# Designing a minibinder against Stage II sporulation E

A tyrosine projects from one helix of Stage II sporulation E, a protein from Actinomycetota, adding a broad aromatic ring to a site rich in leucine, valine and glycine. Our 64-residue minibinder approaches this site with three strands and a helix. All structures and binding effects here are model predictions, and experiments might show something different.

Target sequence: MAARRLLVNSGHDVNGVLAGLVAELAAQGGLAAPQAYRLRLAADEITTNIACHGYRGAPGVIDLGGYAAHGRVWLSIEDDAPPFDPRGHHPDPRLQAEPPLRAAGGLGLHLALTVVDEFGYEHVRGRNRNILVLHRERGGHRGATTDGGNDERYDRASRR

Starting binder: DDPEYEFEFTATLRLGGSGSLRLEIRVRPRDDDDDDDDERVEAALESFVDALRRNGVDPKLAFV

Each mutant is built from the best design so far, called the incumbent, and compared with it. Mutations always refer to the binder.

## The binder's strands and amino-terminal loop

K60M replaces a lysine in the third strand that only grazes target Leu6 and Leu7. The mutant scores level with the starting design, which remains the incumbent. Methionine brushes the same leucines and target Val8, probably too lightly for its nonpolar character to matter.

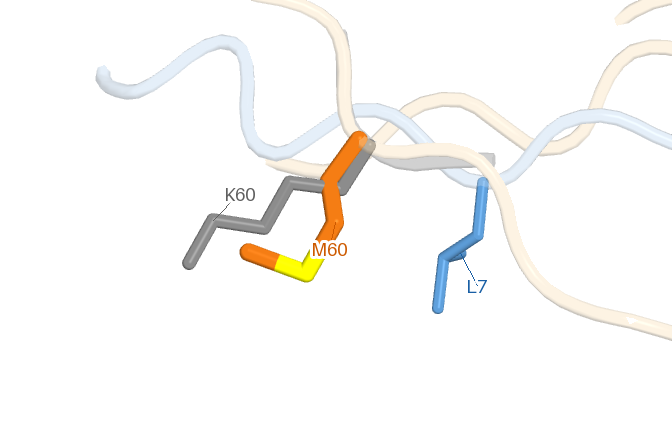
K60M beside target Leu7, with the old side chain in gray, the new one in orange and the target in blue. Dashes in these pictures mark polar contacts in a single prediction; some don't hold up in repeat predictions, and the text doesn't count them.

E4R, A11K and I25V come together. Binder Glu4 forms a salt bridge with target Arg136 and hydrogen bonds to the backbone of His70 and Gly71. Binder Ala11 pairs its backbone with target Leu64, while binder Ile25 skims target Ala2, Ala3 and Arg4. The mutant scores far below the incumbent, and the model cannot place it reliably on the target. Charge repulsion at position 4 or a bulky lysine at position 11 could be responsible, but neither is tested alone.

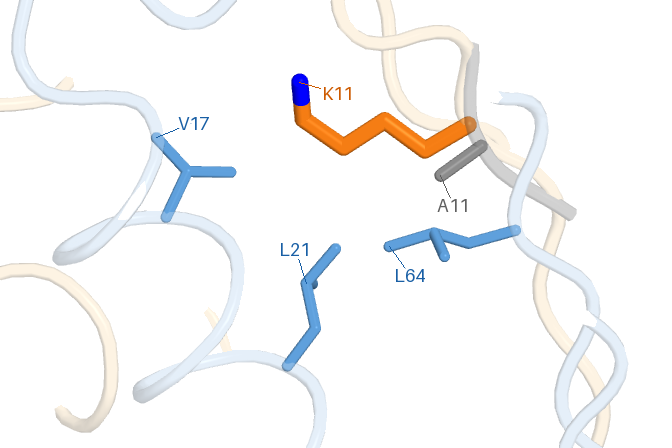
A11K with target Val17, Leu21 and Leu64.

The next mutant carries D38N, E42L and L61M. In the binder's helix, Asp38 lightly touches target Ala2 and Arg4, and Glu42 forms a salt bridge with that arginine. Binder Leu61, in the third strand, rests on target Leu6. The modelled interface is essentially unchanged. Methionine keeps the Leu6 contact, while the new helix residues hardly reach the target, suggesting that the lost salt bridge is dispensable here.

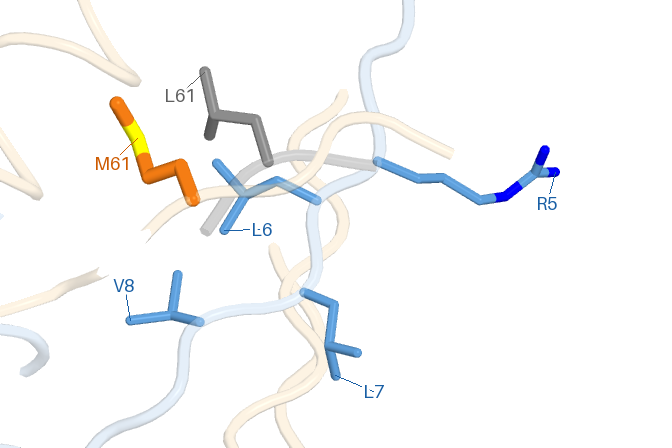
L61M with target Arg5, Leu6, Leu7 and Val8.

E6R and R26L alter a loop glutamate lying against target Tyr67 and Ala69, and a second-strand arginine lying against target Met1. Again the mutant ties with the incumbent. Binder Arg6 keeps both contacts despite the reversed charge, and binder Leu26 meets target Ala3 instead. Neither position appears to need its original charge.

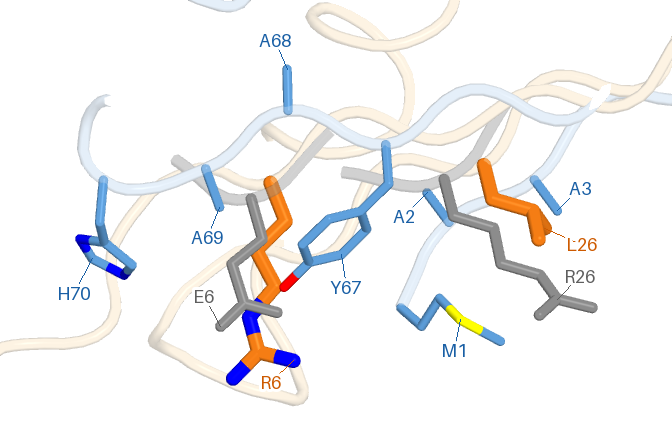
E6R and R26L with target Met1 to Ala3 and Tyr67 to His70.

## Facing target Arg5 and Leu7

R22L is combined with A62P. Binder Arg22, in the second strand, sits near the like charge of target Arg5, and binder Ala62, in the third, touches target Leu7. The modelled interface improves, and this mutant becomes the incumbent. Binder Leu22 now lies against target Leu7, whereas the proline makes no lasting contact. Trading repulsion for nonpolar packing is a plausible explanation, although the mutations are not separated and contacts also shift elsewhere.

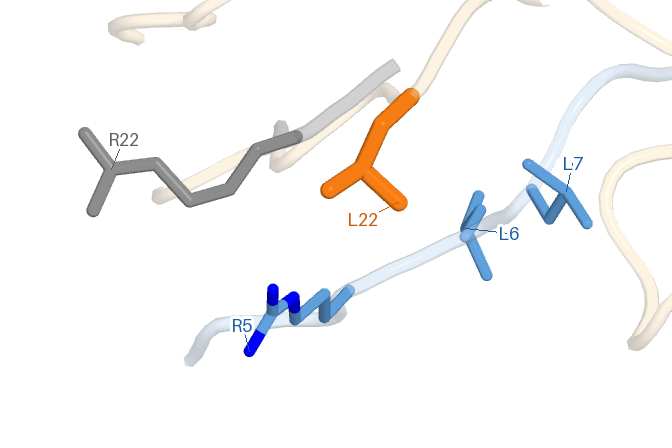
R22L near target Arg5, Leu6 and Leu7, with the old binder superposed on the new pose.

## Along the binder's first strand

T12R replaces a threonine that hydrogen bonds to target Asp63. This mutant scores below the incumbent. The arginine forms a salt bridge with Asp63 and leans on target Val61, but also approaches the positive charge of target Arg127. That neighbor may offset the attraction, and several packing contacts elsewhere are exchanged for others.

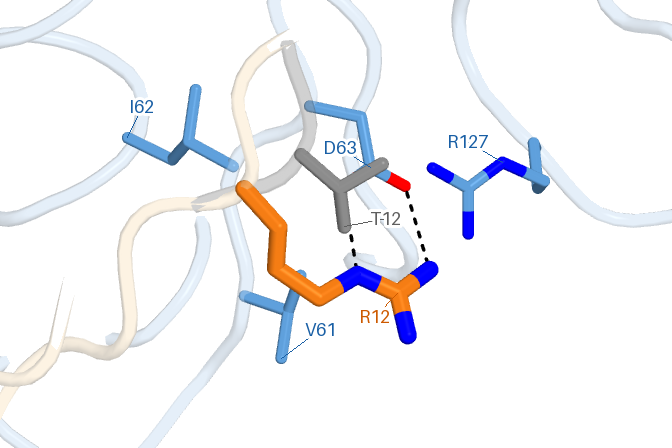
T12R with target Val61, Ile62, Asp63 and Arg127.

L15H changes a leucine that nestles against target Ala51, Gly60 and Ile62 and pairs its backbone with Gly60. The modelled interface deteriorates. Histidine preserves the backbone hydrogen bond but none of the packing, so a polar ring seems ill suited to this largely nonpolar patch.

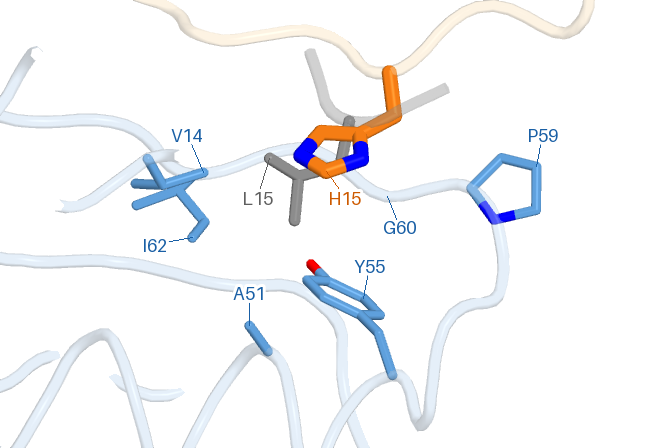
L15H with target Val14, Ala51, Tyr55, Pro59, Gly60 and Ile62.

The same leucine is mutated in the trio D2P, L15P and P62L, whose other two positions have no lasting target contact. The result is on a par with the incumbent, which stays. Binder Pro15 loses the backbone hydrogen bond but rests on target Pro59 and Gly60, and binder Pro2 stays clear of the target. Binder Leu62 pairs with the backbone of target Arg5 and packs along Arg5, Leu6 and Leu7. Proline may be tolerated at position 15 because it is nonpolar, or Leu62 may mask a loss.

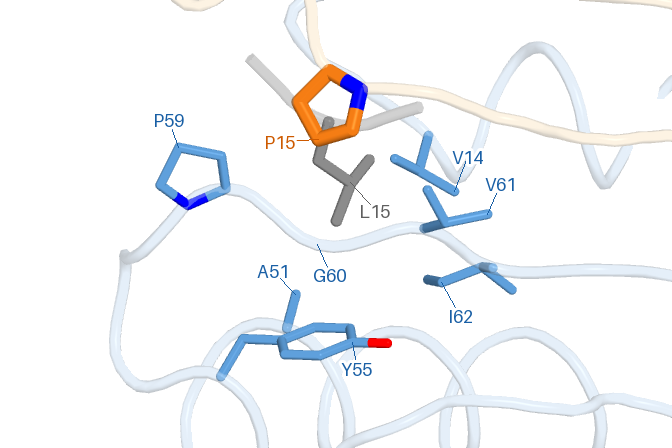
L15P with target Val14, Ala51, Tyr55 and Pro59 to Ile62.

F9S exchanges a phenylalanine that covers target Leu21, Leu25, Gly65 and Gly66 and pairs its backbone with Gly66. The modelled interface deteriorates sharply. Serine retains only the backbone bond, and binder Leu52 also loses contact with target Gly20 and Leu21. Glycines leave room beside a strand, and the ring probably fills that space up to the leucines of the target's helix, which a small polar side chain cannot do.

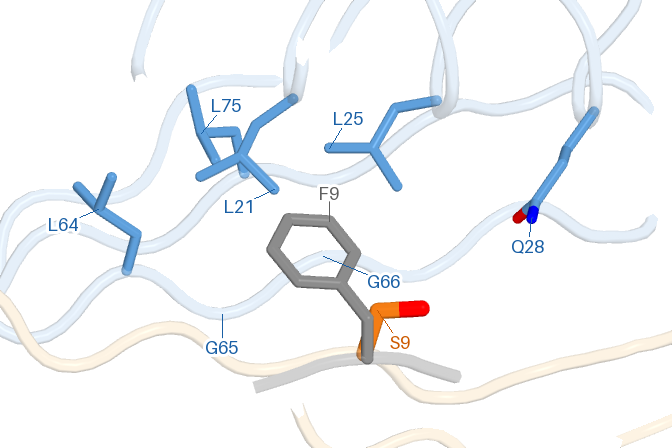
F9S with target Leu21, Leu25, Gln28, Leu64, Gly65, Gly66 and Leu75.

## The third strand and the loops

P62L is now tested alone, replacing the proline that makes no steady contact with the target. The mutant scores about the same as the incumbent. Leucine restores a backbone NH group, and the residue both pairs with and packs against target Leu7, yet these contacts bring no clear predicted gain.

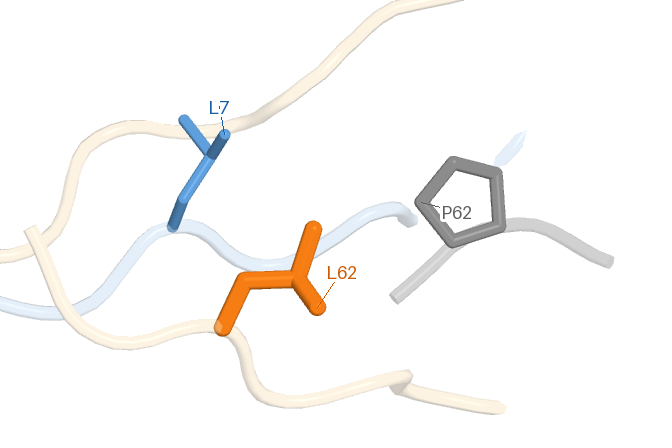
P62L beside target Leu7, with the old binder superposed on the new pose.

E4D shortens a loop glutamate that, in this incumbent, hydrogen bonds to the backbone of target His70. The modelled interface holds steady. Aspartate keeps that bond, adds one to target Gly71, touches Ala69 and forms a salt bridge with Arg136. Such polar contacts may be worth little in a loop where water can compete for them.

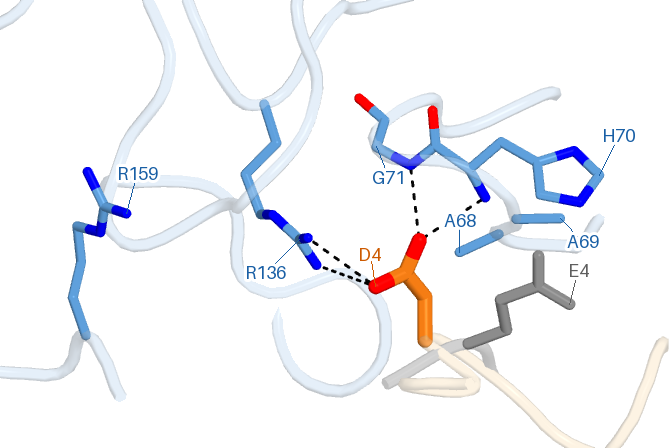
E4D with target Ala68 to Gly71, Arg136 and Arg159.

G17L and F63T both fall in loops, where binder Gly17 grazes target Gly57 and Pro59 and binder Phe63 has no stable partner. The mutant matches the incumbent without displacing it. The leucine settles on target Pro59 and the threonine remains unengaged, so both positions look peripheral.

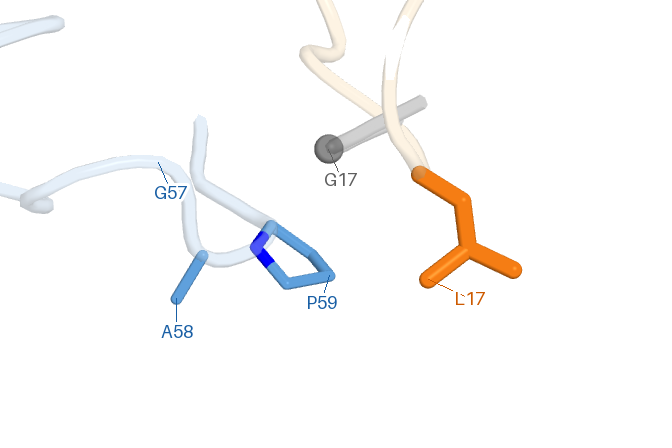
G17L with target Gly57, Ala58 and Pro59.

## Packing against both target strands

T12R and P62L return, now with P59F. In the incumbent, binder Thr12 hydrogen bonds to target Asp63, binder Pro59 in the third strand touches target Leu6, and binder Pro62 lacks a steady contact. The mutant scores above the incumbent and takes its place.

Binder Phe59 spans target Leu6 and Val8, and binder Leu62 pairs with target Arg5 while packing along Arg5, Leu6 and Leu7. Binder Arg12 again meets target Val61 and Asp63, still near Arg127, and binder Leu15 regains contact with target Tyr55. Since T12R alone is unfavorable and P62L alone is neutral, the larger nonpolar surface of Phe59 is a tempting explanation. It is never tested alone, however, and the three may act together.

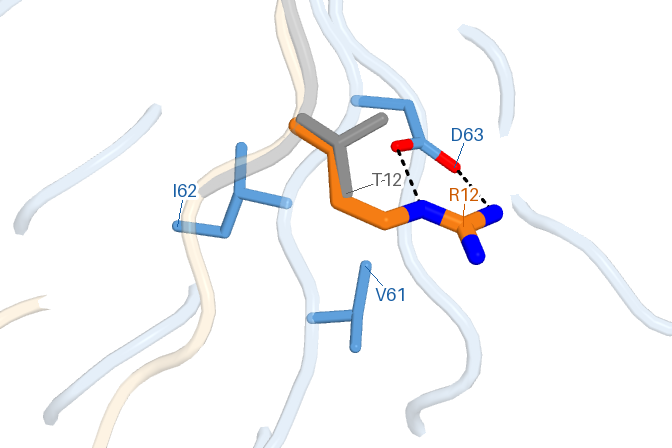
T12R in the triple mutant, with target Val61, Ile62 and Asp63.

S20N, R26E and L45A follow. Binder Ser20, in a loop, touches target Leu7, binder Arg26 touches target Met1, and binder Leu45, in the helix, covers target Ala2, Ala3 and Arg4. The modelled interface neither improves nor deteriorates appreciably. The first two positions keep their partners, while alanine reaches only Arg4. Binder Glu46 also moves against that arginine, perhaps making up for the smaller side chain.

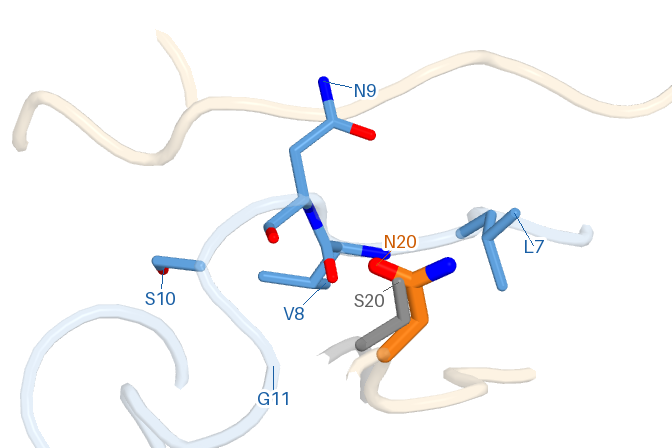
S20N with target Leu7, Val8, Asn9, Ser10 and Gly11.

L13V, L45A and L61V each replace a leucine. Binder Leu13, in the first strand, packs against target Val14 and Leu64 and pairs with Ile62. Binder Leu45 covers target Ala2 to Arg4, and binder Leu61 rests on target Leu6. This mutant scores below the incumbent. Binder Val13 keeps its other contacts but no longer reaches Leu64, and positions 45 and 61 merely brush the target. Because L45A is tolerated in the preceding mutant, the valines or the cumulative loss of nonpolar bulk are the likelier cause.

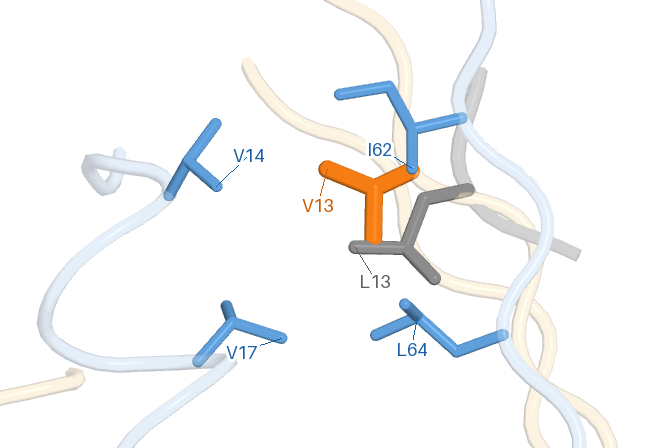
L13V with target Val14, Val17, Ile62 and Leu64.

## The loop beside target Ala68

Y5S replaces a loop tyrosine that lies against target Gln28 and Ala68 and hydrogen bonds to Gln28. The modelled interface improves, making this mutant the incumbent. Serine gives up that bond but still touches both residues, and it hydrogen bonds to the backbone of Ala68 through both its own backbone and its hydroxyl. Binder Pro3 and Glu4 also settle onto target Gly30 and Ala69, respectively. The smaller side chain probably lets the loop lie closer to the target's strand.

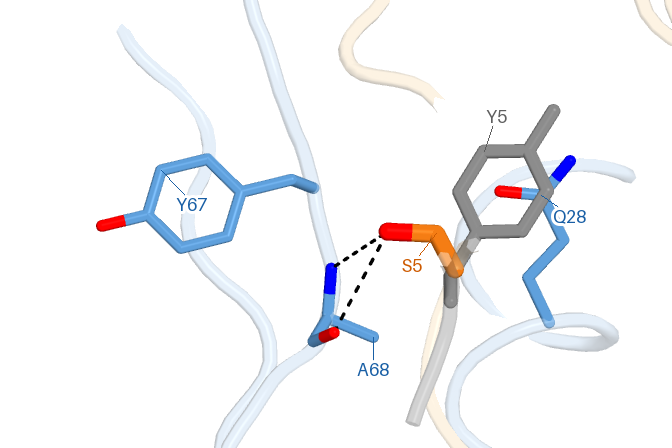
Y5S with target Gln28, Tyr67 and Ala68.

## What the target wants from a binder

The Y5S mutant is the best design overall. It differs from the start by Y5S, T12R, R22L, P59F and A62L, scores far above it, and has a confidently predicted interface.

Final binder: DDPESEFEFTARLRLGGSGSLLLEIRVRPRDDDDDDDDERVEAALESFVDALRRNGVDFKLLFV

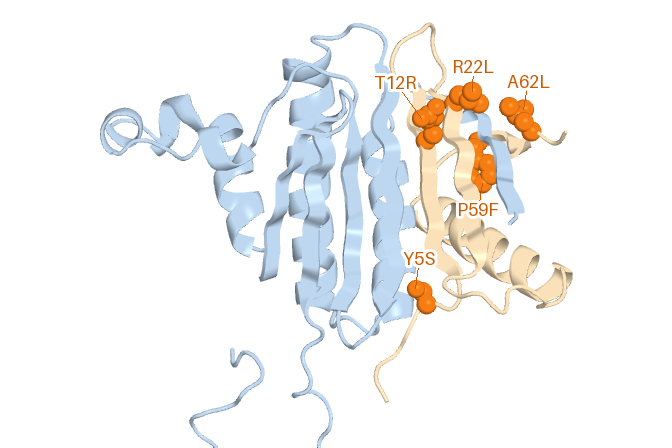
The final complex, with the target in pale blue, the binder in pale orange and side chains that differ from the start as orange spheres.

The predictions favor backbone pairing along two target strands, backed by nonpolar packing. Binder positions 9 to 15 follow the target from Gly66 to Gly60, while the second and third strands run along its amino-terminal strand. The clearest preferences are a large nonpolar side chain such as phenylalanine at binder position 9, over target Leu21 and Leu25, and a nonpolar one at position 15, near target Ala51, Tyr55 and Ile62. At position 5, serine is favored over tyrosine for reaching the backbone of target Ala68.

Evidence from combined mutations also favors leucine at binder positions 13 and 22, leucine or methionine at 61, and phenylalanine at 59 together with leucine at 62. Most of these face the nonpolar stretch from target Leu6 to Val8.

The models argue against polar replacements at positions 9 and 15, against shrinking several packing leucines at once, and against introducing positive charges at positions 4 and 11 together. A positive charge near target Arg5 is also suspect. An added salt bridge alone brings no predicted gain in binding at either position 4 or position 12.